A tyrosine set in a loop between a lysine and a serine-arginine pair marks this site on an MH2 domain-containing protein from Neoptera. The binder facing it is a helical miniprotein of 65 residues. All structures and binding effects described here are inferred by computation, and none has been observed experimentally.

Target sequence: MLKTPPPPYSRTNVDRIRPEDRAPSEIPILTRNCYESLTTSGDSQMANPSEWCKLAYWELQERVGPLFPVDSPFINVFGNVSERLDGWSLGELGLQNHKATESVLKTRAKIRLGVTLSRELGGSVWLYNRSDQPVFVSSLYLENGLGGPGPIRVPAEHCLCIHAPGGLQTYGWENFNCQGPMGDPNAIRVSFVKGWGTKYSRRDITSCPCWIEILLAPCR

Starting binder: MKRIDAEDLLNQKLSLEEFAQMLVKENADEEDLIEYVQEFKEINGGEDLSLEKLKEAIEKAKKEA

Each variant is built on the reference, the best design up to that point. Swaps are always in the binder, and the residues they contact belong to the target.

E31R reverses the charge of a binder loop glutamate that forms a salt bridge with the target's Lys106. The predicted effect is negative. The variant cannot be placed reliably on the target, so its contacts are unknown, but repulsion between the arginine and nearby lysines is a plausible cause.

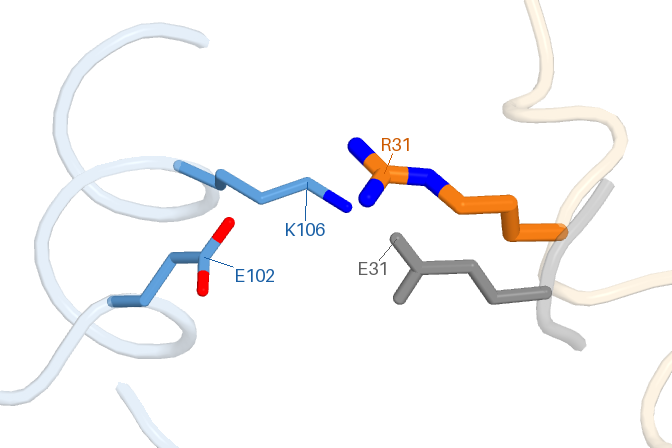
E31R beside the target's Glu102 and Lys106, with the old side chain in gray, the new one in orange and target residues in blue. Only one of the repeated predictions is pictured each time, with dashes for its possible hydrogen bonds; the description keeps to bonds found in a majority of the models.

E35D shortens an acid in the third helix that lies against the target's Tyr200 and pairs with Arg202. The modelled interaction gets stronger, and this variant becomes the reference. Asp35 keeps both contacts and adds hydrogen bonds to the side chain and backbone of Ser201, suggesting that the shorter reach suits this loop. Nearby, the binder's Glu31 switches from Lys106 to Lys194.

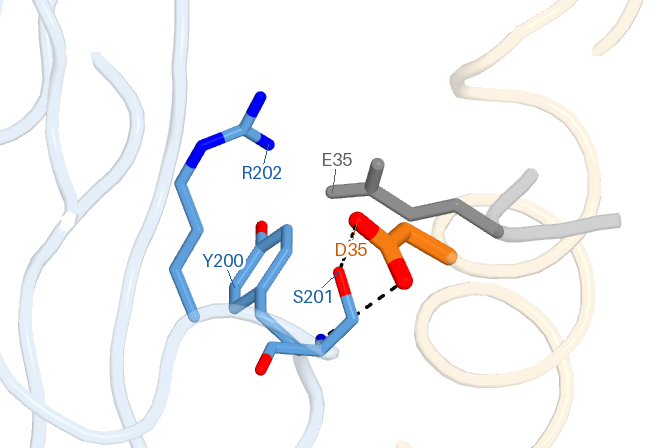
E35D with the target's Tyr200, Ser201 and Arg202.

E26Y puts an aromatic ring in the second helix, where the glutamate pairs with the target's Arg153, touches Pro134 and hydrogen-bonds through its backbone to Gln133. The variant ranks worse. Tyr26 keeps the backbone bond and rests along Asp132, Gln133 and Pro134, but the salt bridge goes, as does the contact of the binder's Met22 with Arg153. The ring apparently offers too little in exchange.

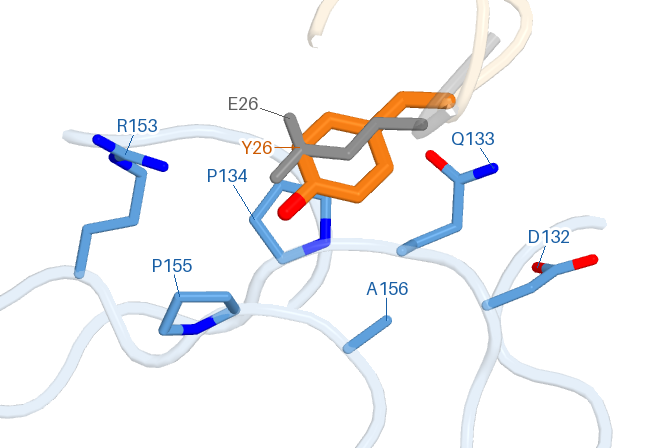
E26Y with the target's Asp132, Gln133, Pro134 and Arg153.

E39W replaces a third-helix glutamate that links the target's Arg153 and Tyr200 through a salt bridge and a hydrogen bond. The swap is predicted to impair binding. Tryptophan touches both residues but makes neither polar interaction, so added surface seems a poor substitute for a well-placed carboxylate.

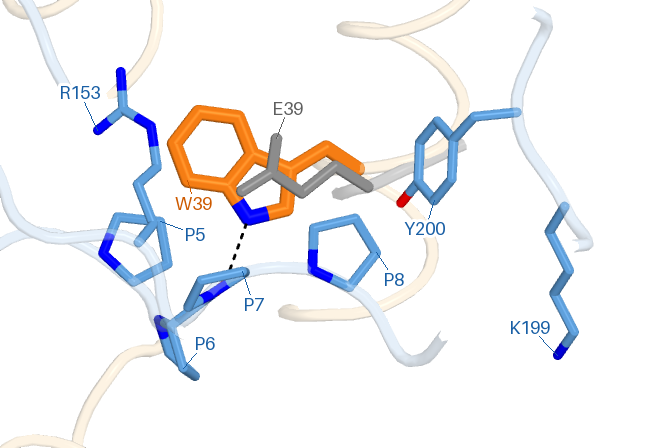
E39W with the target's Arg153, Lys199, Tyr200 and prolines 5 to 8.

D29Y removes a loop aspartate that, in the reference, pairs with the target's Lys106, Lys110 and Lys194. This is predicted to destabilize the complex. Tyr29 leans against Lys106 and Lys110 but cannot balance their charge, the likely reason for the setback.

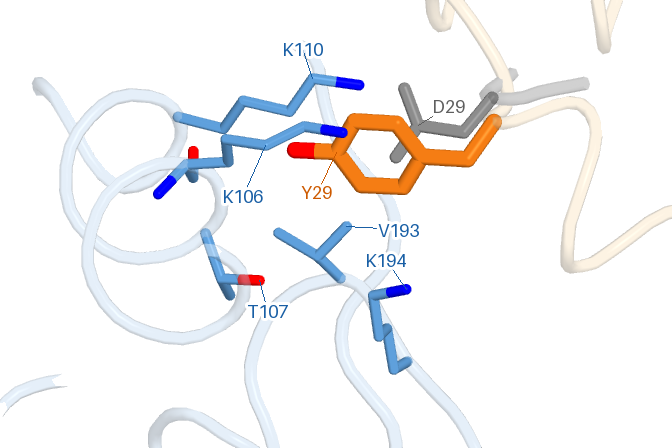
D29Y among the target's Lys106, Lys110 and Lys194.

D29E lengthens the same lysine-bound aspartate by one methylene. The predicted effect is neutral, and the reference stands. Glu29 makes the same salt bridges. Flexible lysines can probably adjust to either acid, making charge more important than length here.

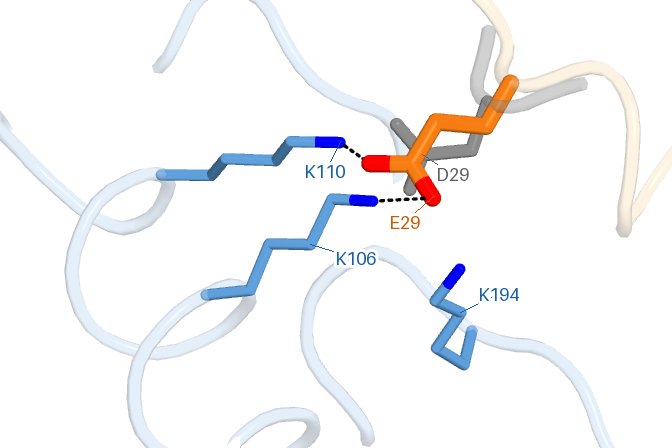
D29E with the target's Lys106, Lys110 and Lys194.

E26D trims the glutamate that contacts the target's Gln133, Pro134 and Arg153. The modelled interaction gets much weaker. Asp26 still pairs with Arg153 and touches Pro134, yet the backbone hydrogen bond to Gln133 disappears. Holding the salt bridge with a shorter side chain may pull the helix out of position. Charge alone is evidently not enough.

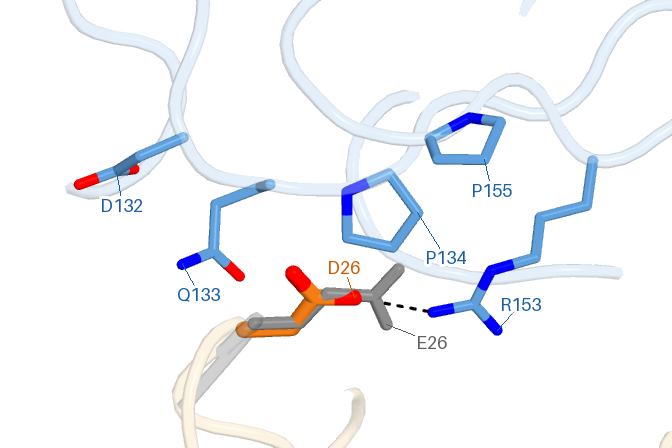
E26D with the target's Asp132, Gln133, Pro134 and Arg153.

A6Q enlarges a first-helix alanine that only grazes the target's Leu146. Predicted binding is essentially unchanged, and the swap is not kept. Gln6 brushes Tyr141 and Gly145, and the binder's Leu10 settles against Leu146, as might be expected of a forgiving edge of the interface.

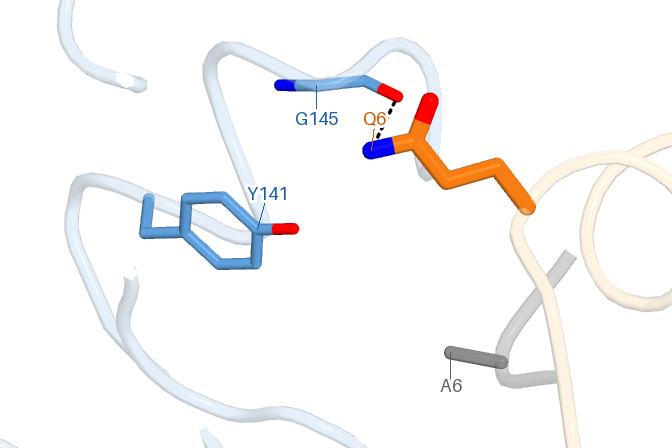
A6Q near the target's Tyr141 and Gly145, with the old binder superimposed on the new pose.

L9I+L10Y+E26D alters two first-helix leucines along with the glutamate at the target's Gln133, Pro134 and Arg153. The binder's Leu9 rests on Ile152, while Leu10 skims Leu146. The variant ranks far worse. Ile9 retains its partner, Tyr10 remains peripheral, and Asp26 again lacks the bond to Gln133. E26D did comparable harm alone and could explain the result, leaving the other swaps' effects unresolved.

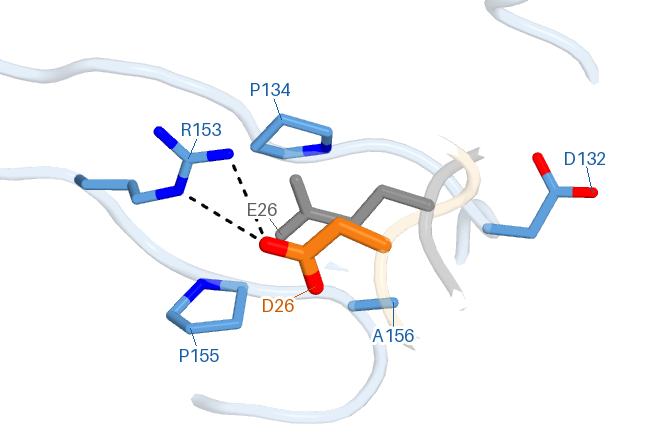
E26D in the combined variant, with the target's Asp132, Pro134 and Arg153.

A6I+E26Y+N27L changes the alanine near the target's Leu146, the glutamate paired with Arg153, and a loop asparagine in faint contact with Lys110 and Gln133. The predicted effect is strongly negative. No dependable bound structure emerges. E26Y was unfavorable alone and may contribute, but this variant cannot apportion the larger loss.

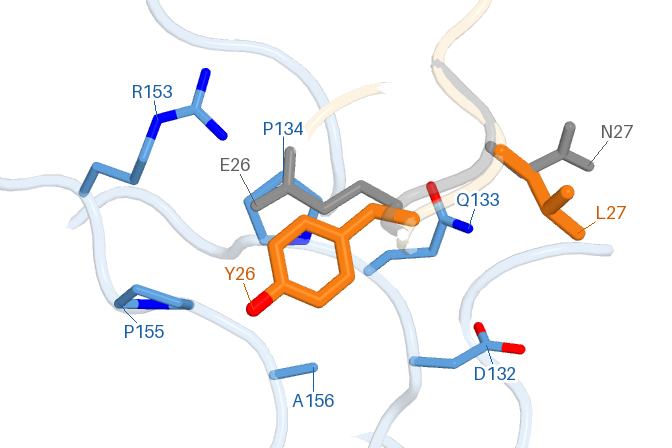
E26Y and N27L near the target's Asp132, Gln133, Pro134 and Arg153, with the variant overlaid on the earlier design's pose.

N27L by itself replaces that asparagine at the fringe of the target's Lys110 and Gln133. It is predicted to stabilize the complex and joins E35D in the reference. Leu27 hydrogen-bonds to Lys110 through its backbone. Farther off, the binder's Gln38 and Glu39 close against Tyr200 and Glu39 reaches Phe136, while Glu31 releases Lys194 and Glu42 leaves Lys199. The leucine side chain has no clear target partner, so the benefit may come from reseating the loop and adjoining helix. A swap from an unfavorable combination can thus merit its own test.

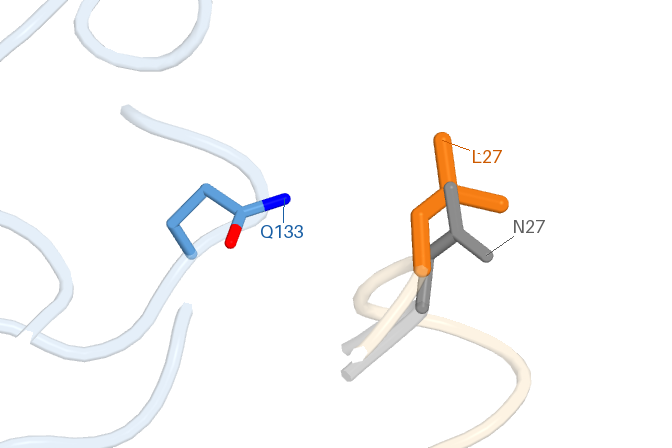
N27L beside the target's Gln133.

E42A cuts back a third-helix glutamate that now lies against the target's Tyr200 and hydrogen-bonds to it. The swap is predicted to impair binding severely. Ala42 touches Lys199 instead, while the binder's Asp35 loses its close fit with Ser201 and Glu39 its contact with Phe136. The glutamate probably helps seat the whole helix.

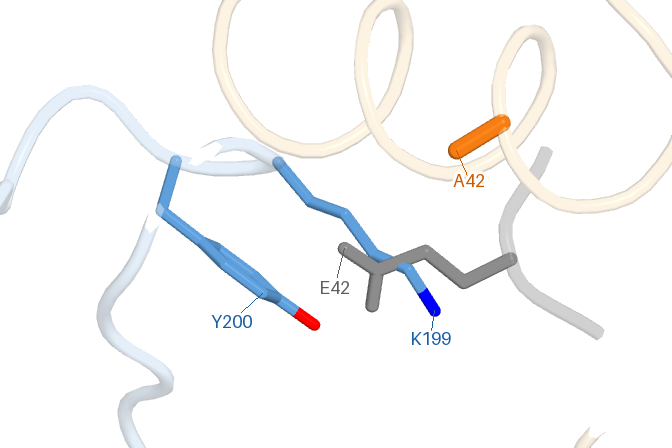
E42A with the target's Lys199 and Tyr200.

R3K+L10Q+E26Q spans three regions. The binder's Arg3 pairs with the target's Glu120 and touches Trp126 and Cys159, Leu10 lies just within reach of Leu146, and Glu26 holds Gln133, Pro134 and Arg153. The modelled interaction gets stronger, and all three swaps enter the reference. Lys3 retains only Cys159, and Gln10 has no lasting partner. Gln26 gives up the salt bridge but keeps the bond to Gln133 and adds one to the backbone of Asp132, while the binder's Ile43 meets Arg153. Glutamine has glutamate's length and can also donate a hydrogen bond, which may suit this loop, though no swap can be credited separately.

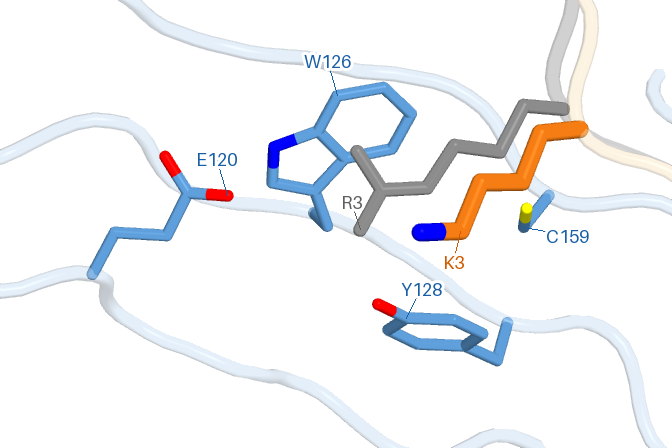
R3K with the target's Glu120, Trp126, Tyr128 and Cys159.

Q26N+L27W+E39N shortens the glutamine bonded to the target's Asp132 and Gln133, enlarges the leucine at Lys110, and neutralizes the glutamate lying against Phe136, Arg153 and Tyr200. The predicted effect is sharply negative. The model finds no convincing placement, so contacts cannot explain the result. Lost reach, added bulk and lost charge are all possible causes.

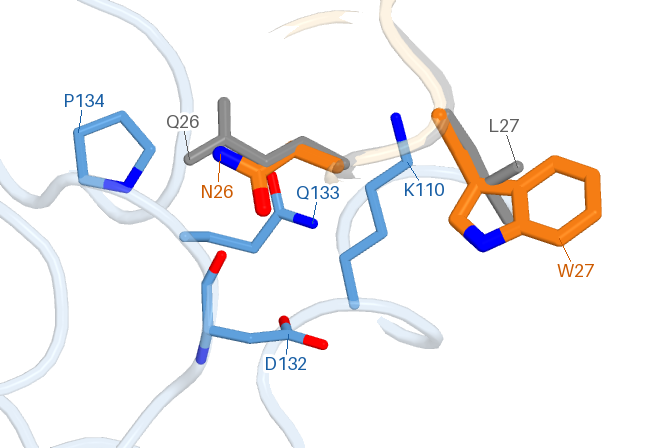
Q26N and L27W near the target's Lys110, Asp132, Gln133 and Pro134, with the variant overlaid on the earlier design's pose.

Q38K introduces a positive charge where a third-helix glutamine rests on the target's Lys199 and Tyr200. It is predicted to destabilize the complex greatly. Lys38 makes only glancing contact with that loop, and the binder's Glu42 loses its close fit with Tyr200 and Glu39 its contact with Phe136. Repulsion from Lys199 may be dislodging the helix.

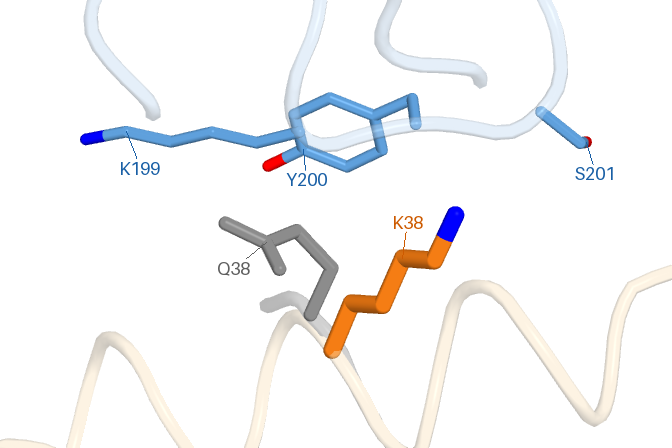
Q38K with the target's Lys199, Tyr200 and Ser201.

The best design overall carries R3K+L10Q+E26Q+N27L+E35D. It ranks far better than the start, and its interface is predicted with confidence.

Final binder: MKKIDAEDLQNQKLSLEEFAQMLVKQLADEEDLIDYVQEFKEINGGEDLSLEKLKEAIEKAKKEA

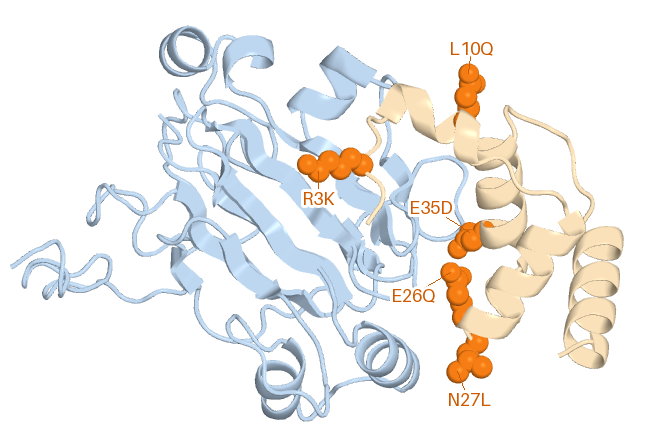
The final complex, with the target in pale blue, the binder in pale orange and side chains that differ from the start as orange spheres.

The predictions favor an acidic, closely fitted third helix around the target's Tyr200. On the binder, that means a short aspartate at 35 for Ser201 and Arg202, a neutral glutamine at 38, a glutamate at 39 for Arg153, and another at 42 for Tyr200 itself. The target's lysine cluster calls for an acidic loop, with either acid at binder position 29, supported by Asp32 and with leucine at 27. Position 26 appears to need a polar side chain of glutamate's or glutamine's length that preserves the bond to the target's Gln133. Binder residues 2 and 4 bond backbone to backbone with the target's Glu157 and Cys159, an arrangement retained from the start but never directly tested. The models disfavor positive charge at 31 or 38, aromatic rings in place of the acids at 26, 29 or 39, and shortening at 26 or 42.